# Mutations in a nanobody modelled against an IclR-ED domain-containing protein

Target, an IclR-ED domain-containing protein from Gammaproteobacteria: MRLSNIEELIEYDGQISVGYMNPVGCVAVANDEHNTLAMLKRRPDESFMDLLKRLDQAIERAVEHEEYIDEINT

Starting nanobody (VHH): QLQLVESGGGLVQAGGSMRLSCAASGFLLNPYMGWHRQAPGKQRELVAKIFLGVTEYDDSVKGRFTISRDNTKNTVYLQMNSLKVEDTAVYYCAASNTLLIGGEDYWGQGTQVTVSS

The site combined strands and loops of the target. The nanobody's CDR1 lay against target residues Asn35 to Met39, Tyr68 and Asp70, while CDR2 gathered around target Met21. CDR3 reached target Gln15, Val29 and the stretch from Asn31 to Thr36, and framework residues Arg69 and Asn71 met target Asn73.

Numbering is sequential along each chain and follows no antibody scheme. All structures and binding outcomes here were computational predictions, and none was measured. Each mutant was compared with its parent, the best design up to that point.

## Asn97 to Gln

In CDR3, Asn97 hydrogen-bonded through its backbone to target Thr36. With Gln, predicted binding was about the same, and the parent was retained. The backbone bonds persisted, and a new hydrogen bond to target Asn35 apparently added little.

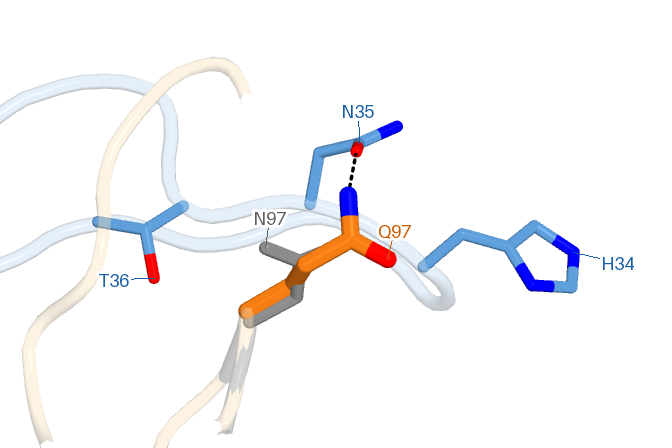
Asn97 to Gln beside target His34, Asn35 and Thr36, with the old side chain gray, the new one orange and target residues blue. Here and below, any dashes link polar atoms that lie close in one sampled model; only those that persist from model to model count as bonds in the text.

## Leu28 to Lys

Leu28 in CDR1 rested against target Asn35 and Tyr68. The Lys mutant was expected to be a stronger binder and became the parent. It touched the same residues, so the contacts did not explain the gain, though a positive charge may have suited this acidic target.

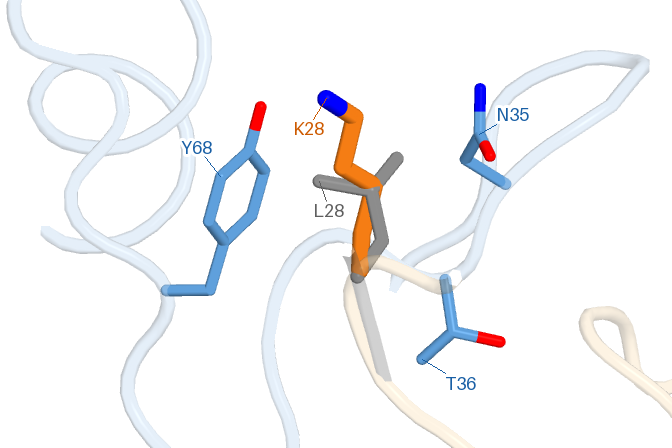
Leu28 to Lys, with target Asn35, Thr36 and Tyr68.

## Thr98 to Arg

Thr98 in CDR3 sat among target Asn31, His34 and Asn35. Arg was expected to give a weaker binder and was dropped. It touched target Glu33 and His34 and hydrogen-bonded to the Glu33 backbone, but left Asn31 and Asn35, probably being too long to settle where Thr had.

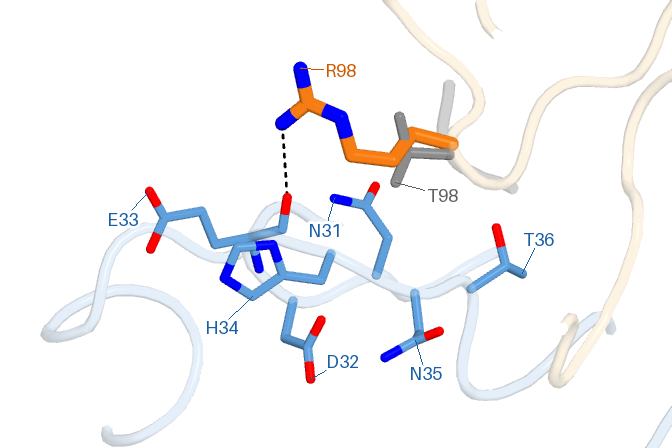
Thr98 to Arg, with target Asn31 through Thr36.

## Phe51 to Ile

The ring of Phe51 in CDR2 lay against target Met21. A weaker binder was predicted with Ile, so Phe stayed. Ile hardly reached Met21, suggesting that hydrophobicity without reach was insufficient. Target Val29 also exchanged its contact with binder Leu99 for one with Leu52.

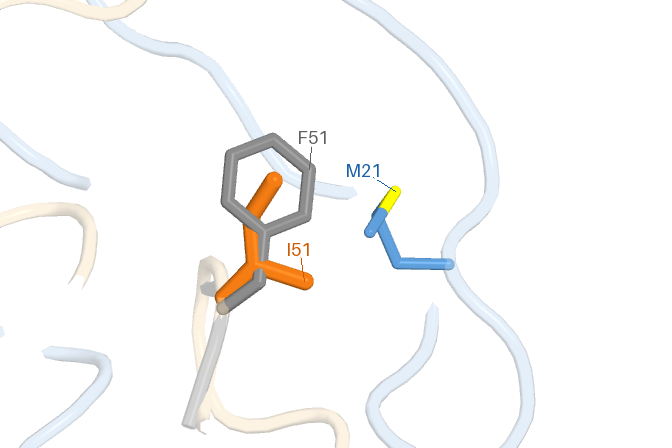
Phe51 to Ile, with target Met21.

## Leu100 to Tyr

Leu100 in CDR3 touched target Gln15. The Tyr mutant was expected to be a much stronger binder and was carried forward. Tyr kept that contact, extended to target Asp32 and Glu33, and hydrogen-bonded to the Asp13 backbone. Binder Thr98 now formed hydrogen bonds to target Asn31 and the Asp32 backbone, and binder Leu52 reached target Val29. A broad ring with a polar tip probably suited this polar surface and steadied the neighbouring loop.

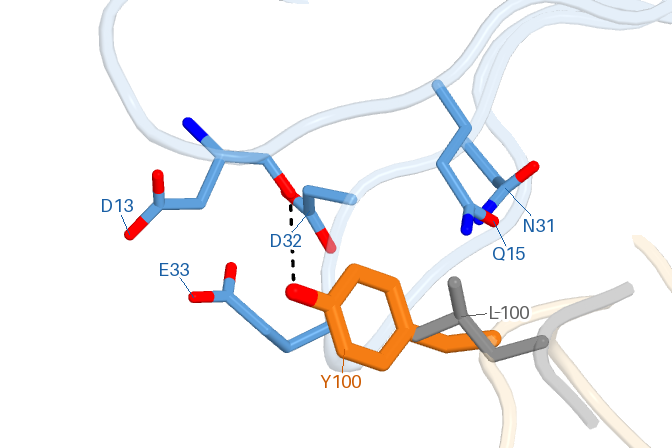
Leu100 to Tyr, with target Asp13, Gln15, Asn31, Asp32 and Glu33.

## Thr98 to Gly

Besides its new hydrogen bonds, Thr98 contacted target Glu33, His34 and Asn35. With Gly, the nanobody was expected to be a much weaker binder. Gly only grazed target Asn31, while binder Asn97 lost its main-chain pairing with target Thr36 and binder Tyr100 lost Asp13 and Gln15. Removing the side chain probably loosened this whole stretch of CDR3.

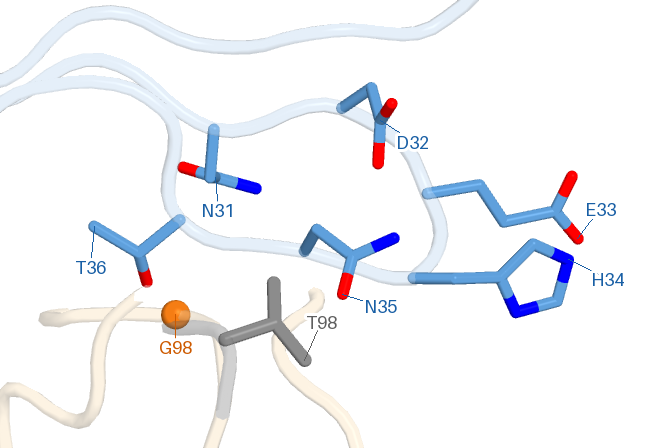
Thr98 to Gly, with target Asn31 through Thr36.

## Tyr100 to Asn

Tyr100 spanned target Asp13, Gln15, Asp32 and Glu33. The prediction for Asn was a much weaker binder. It made only glancing contacts, and binder Thr98 lost its hydrogen bonds. Polarity alone seemed unable to replace the ring's length and surface.

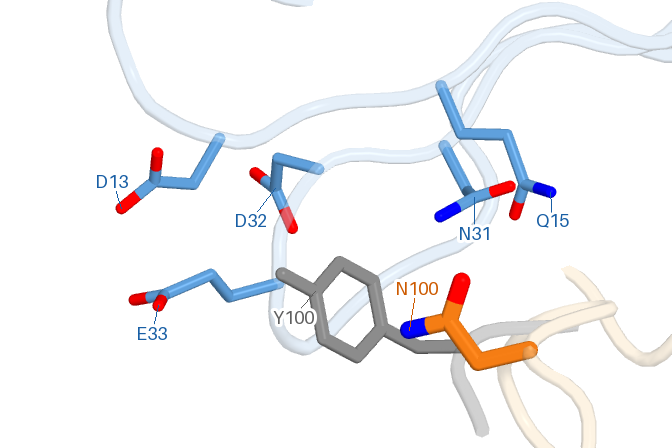
Tyr100 to Asn, with target Asp13, Gln15, Asn31, Asp32 and Glu33.

## Leu99 to Phe

Leu99 in CDR3 leaned on target Val29. Phe was expected to make a much weaker binder. It kept Val29 and added target Ser17, but binder Tyr100 lost its hold on target Asp13 and Asp32. The larger ring may have displaced its more valuable neighbour.

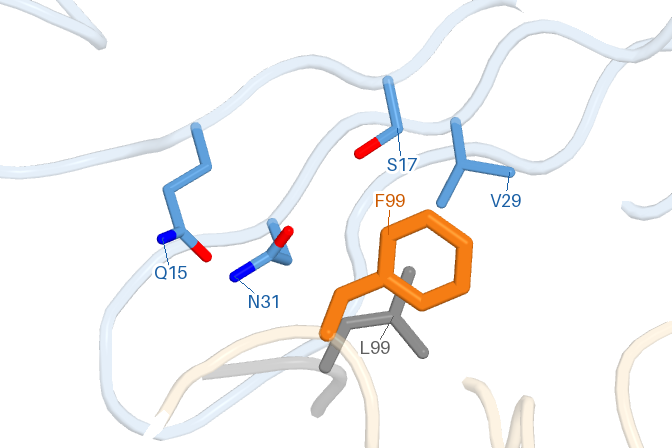
Leu99 to Phe, with target Gln15, Ser17, Val29 and Asn31.

## Thr98 to Ser

Thr98 hydrogen-bonded to target Asn31 and the Asp32 backbone, and this mutation removed only its methyl group. The mutant was expected to be a much weaker binder. Ser preserved those bonds but no longer touched target Glu33, and binder Tyr100 lost Asp13 and Asp32. The branched shape of Thr probably helped position the loop.

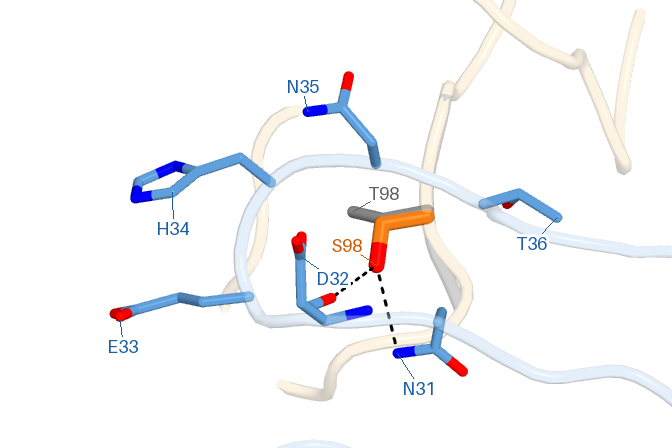
Thr98 to Ser, with target Asn31 through Thr36.

## Phe51 to Tyr

This mutation added a hydroxyl to the CDR2 ring facing target Met21. A much weaker binder was expected. Tyr still touched Met21, and binder Tyr100 lost contact with target Asp32, which hardly explained so large an effect. The hydroxyl may have been costly to bury without a partner.

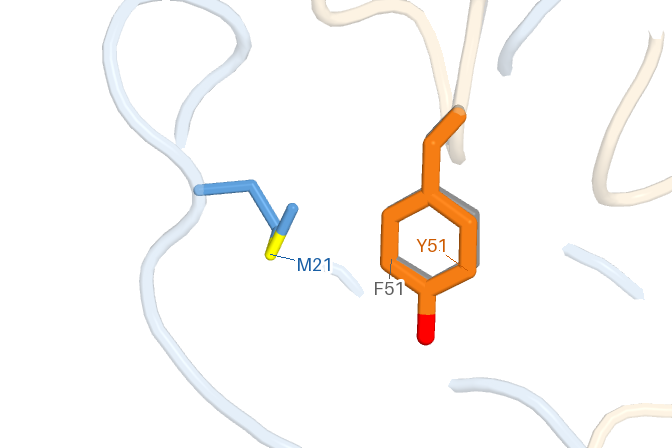
Phe51 to Tyr, with target Met21.

## Asn30 to Ile and Asn97 to Gln

Asn30 in CDR1 only brushed target Met39 and Asn73, while Asn97 made its backbone bonds to target Thr36. The double mutant was expected to be a stronger binder, and both mutations passed into the parent. Contacts at the mutated positions were unchanged, but binder Leu29 gained target Ile69, Pro31 gained target Thr36, and Lys28 lost target Asn35. CDR1 may have settled differently. Gln97 had been neutral in an earlier parent, but Ile30 was never tried alone, so the credit belonged to the pair.

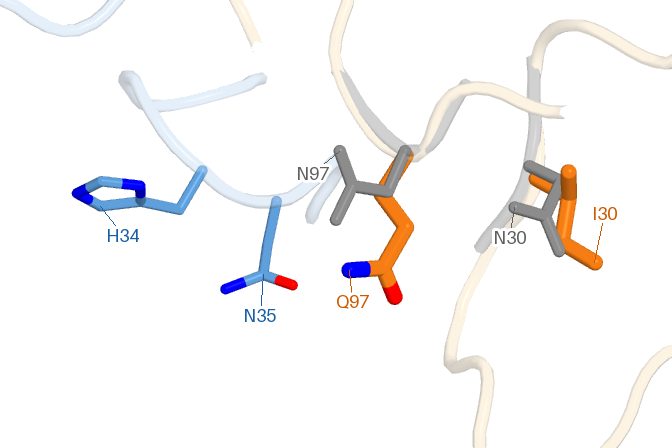
Asn30 to Ile and Asn97 to Gln, with target His34 and Asn35.

## Tyr100 to Ala

In the new parent, Tyr100 still bonded to the target's Asp13 backbone and touched Gln15, Asp32 and Glu33. Ala was expected to yield a weaker binder. Only the Glu33 contact survived, consistent with a need for reach, although binder Thr98 kept its hydrogen bonds.

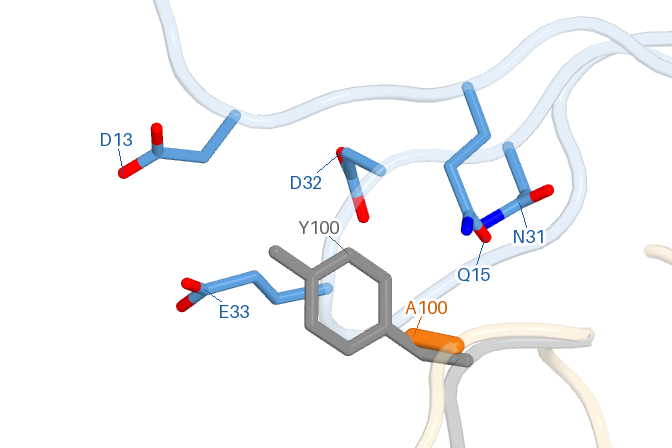
Tyr100 to Ala, with target Asp13, Gln15, Asn31, Asp32 and Glu33.

## Ile30 to Tyr and Leu52 to Ile

Ile30 skimmed target Met39 and Asn73, and Leu52 in CDR2 bridged target Met21 and Val29. Together the mutations were expected to produce a much weaker binder. Tyr30 found no lasting contact and Ile52 kept only Met21. Although binder Gly53 gained a backbone bond to target Asn73, Leu29 lost target Ile69 and Thr98 lost its hydrogen bonds. Either mutation, or both, could have been responsible.

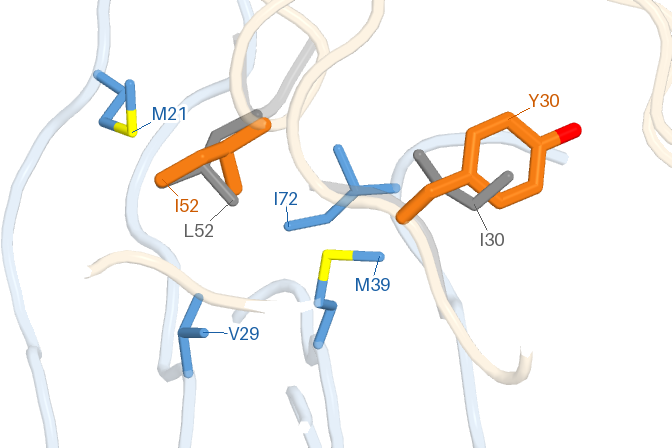
Ile30 to Tyr and Leu52 to Ile, with target Met21, Val29, Met39 and Ile72.

## Tyr100 to Asp

The Tyr100 side chain lay among target Asp13, Gln15, Asp32 and Glu33. The Asp mutant was expected to be a much weaker binder. Asp scarcely reached Gln15, and binder Thr98 again lost its hydrogen bonds. Short reach was probably compounded by repulsion from the target's carboxylates.

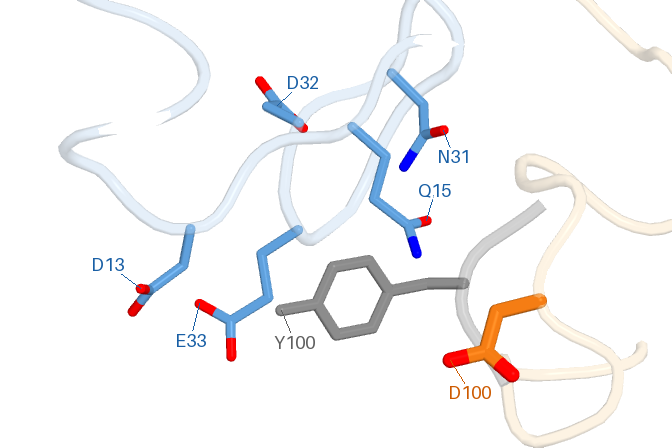
Tyr100 to Asp, with target Asp13, Gln15, Asn31, Asp32 and Glu33.

## Leu29 to Ser

Leu29 in CDR1 nestled between the target segments Thr36 to Met39 and Tyr68 to Asp70. With Ser, a weaker binder was expected. It touched only Thr36, and binder Lys28 lost a hydrogen bond it had been making to target Tyr68. The small polar side chain probably left a largely hydrophobic pocket unfilled.

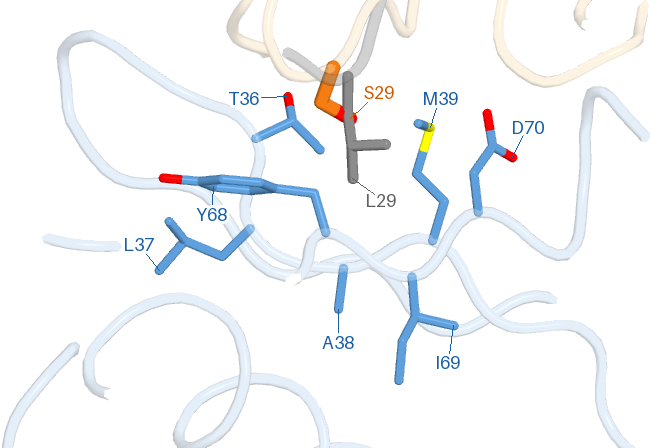
Leu29 to Ser, with target Thr36 through Met39 and Tyr68 through Asp70.

## Val54 to Leu

Val54 in CDR2 contacted target Met21. Leu was predicted to make the nanobody a weaker binder. It retained Met21 and added target Val24, so the contacts did not account for the decline.

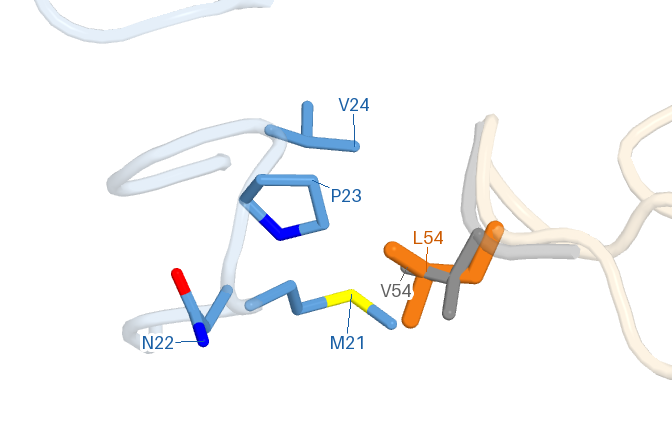
Val54 to Leu, with target Met21, Asn22, Pro23 and Val24.

## Phe51 to Ile in the updated parent

Phe51 still rested on target Met21. Here too, the Ile mutant was expected to be a weaker binder. Ile again fell short of Met21 and binder Leu99 again lost target Val29, supporting a need for the ring's reach.

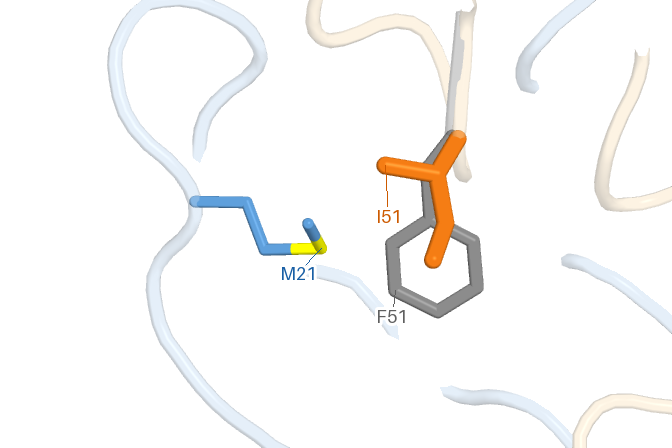
Phe51 to Ile, with target Met21.

## Gly53 to Gln

Gly53 in CDR2 made only faint contact with target Val24, Ile72 and Asn73. Gln was expected to give a much weaker binder. It lay against Ile72 and hydrogen-bonded to its backbone, but binder Leu29 lost target Ile69 and binder Leu52 lost target Val29. Making room for a side chain may have shifted the nanobody.

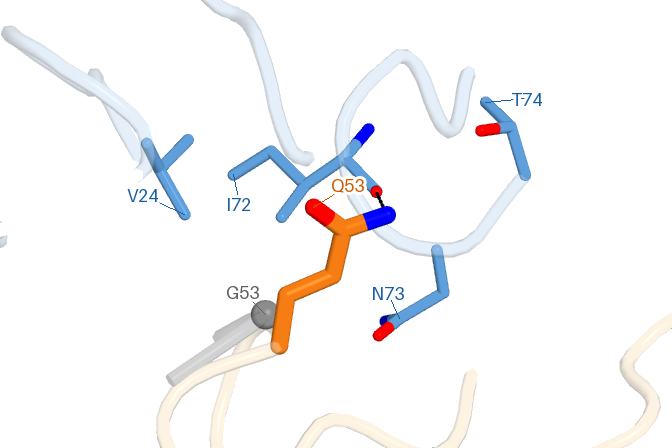
Gly53 to Gln, with target Val24, Ile72, Asn73 and Thr74.

## The resulting design and the target's preferences

The best design carried Leu28 to Lys, Asn30 to Ile, Asn97 to Gln and Leu100 to Tyr, and was expected to be a much stronger binder than the starting nanobody. Its interface was modelled with confidence.

Final sequence: QLQLVESGGGLVQAGGSMRLSCAASGFKLIPYMGWHRQAPGKQRELVAKIFLGVTEYDDSVKGRFTISRDNTKNTVYLQMNSLKVEDTAVYYCAASQTLYIGGEDYWGQGTQVTVSS

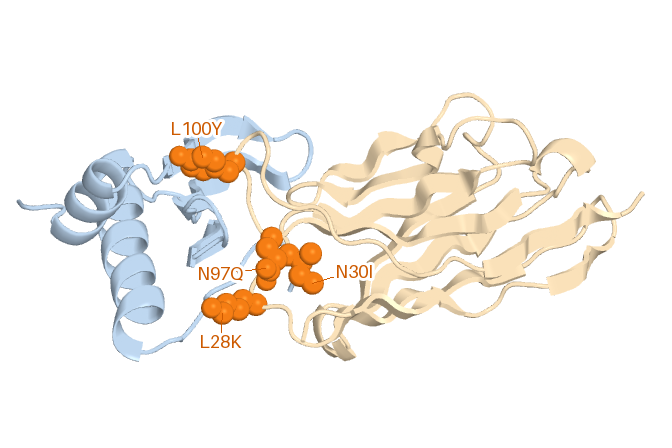
The whole final complex, with the target pale blue, the binder pale orange and side chains that differ from the start as orange spheres.

In CDR3, the predictions favored Tyr100 reaching across the target's acidic patch to the Asp13 backbone, Thr98 with both its hydroxyl and its methyl, and Leu99 against target Val29. Binder position 97 held target Thr36 through its backbone and accepted Asn or Gln. In CDR1, they favored hydrophobic Leu29 in its pocket, Lys28 beside target Tyr68, and Ile30 in combination with Gln97. In CDR2, they favored nonpolar Phe51, Leu52 and Val54 around target Met21, with Gly at 53.

They disfavored short or acidic side chains at binder position 100, a small polar one at 29, Arg, Gly or Ser at 98, Ile or Tyr at 51, and extra bulk at 53, 54 or 99. An added contact was seldom enough to improve predicted binding when it came at the expense of those that neighbouring residues already made.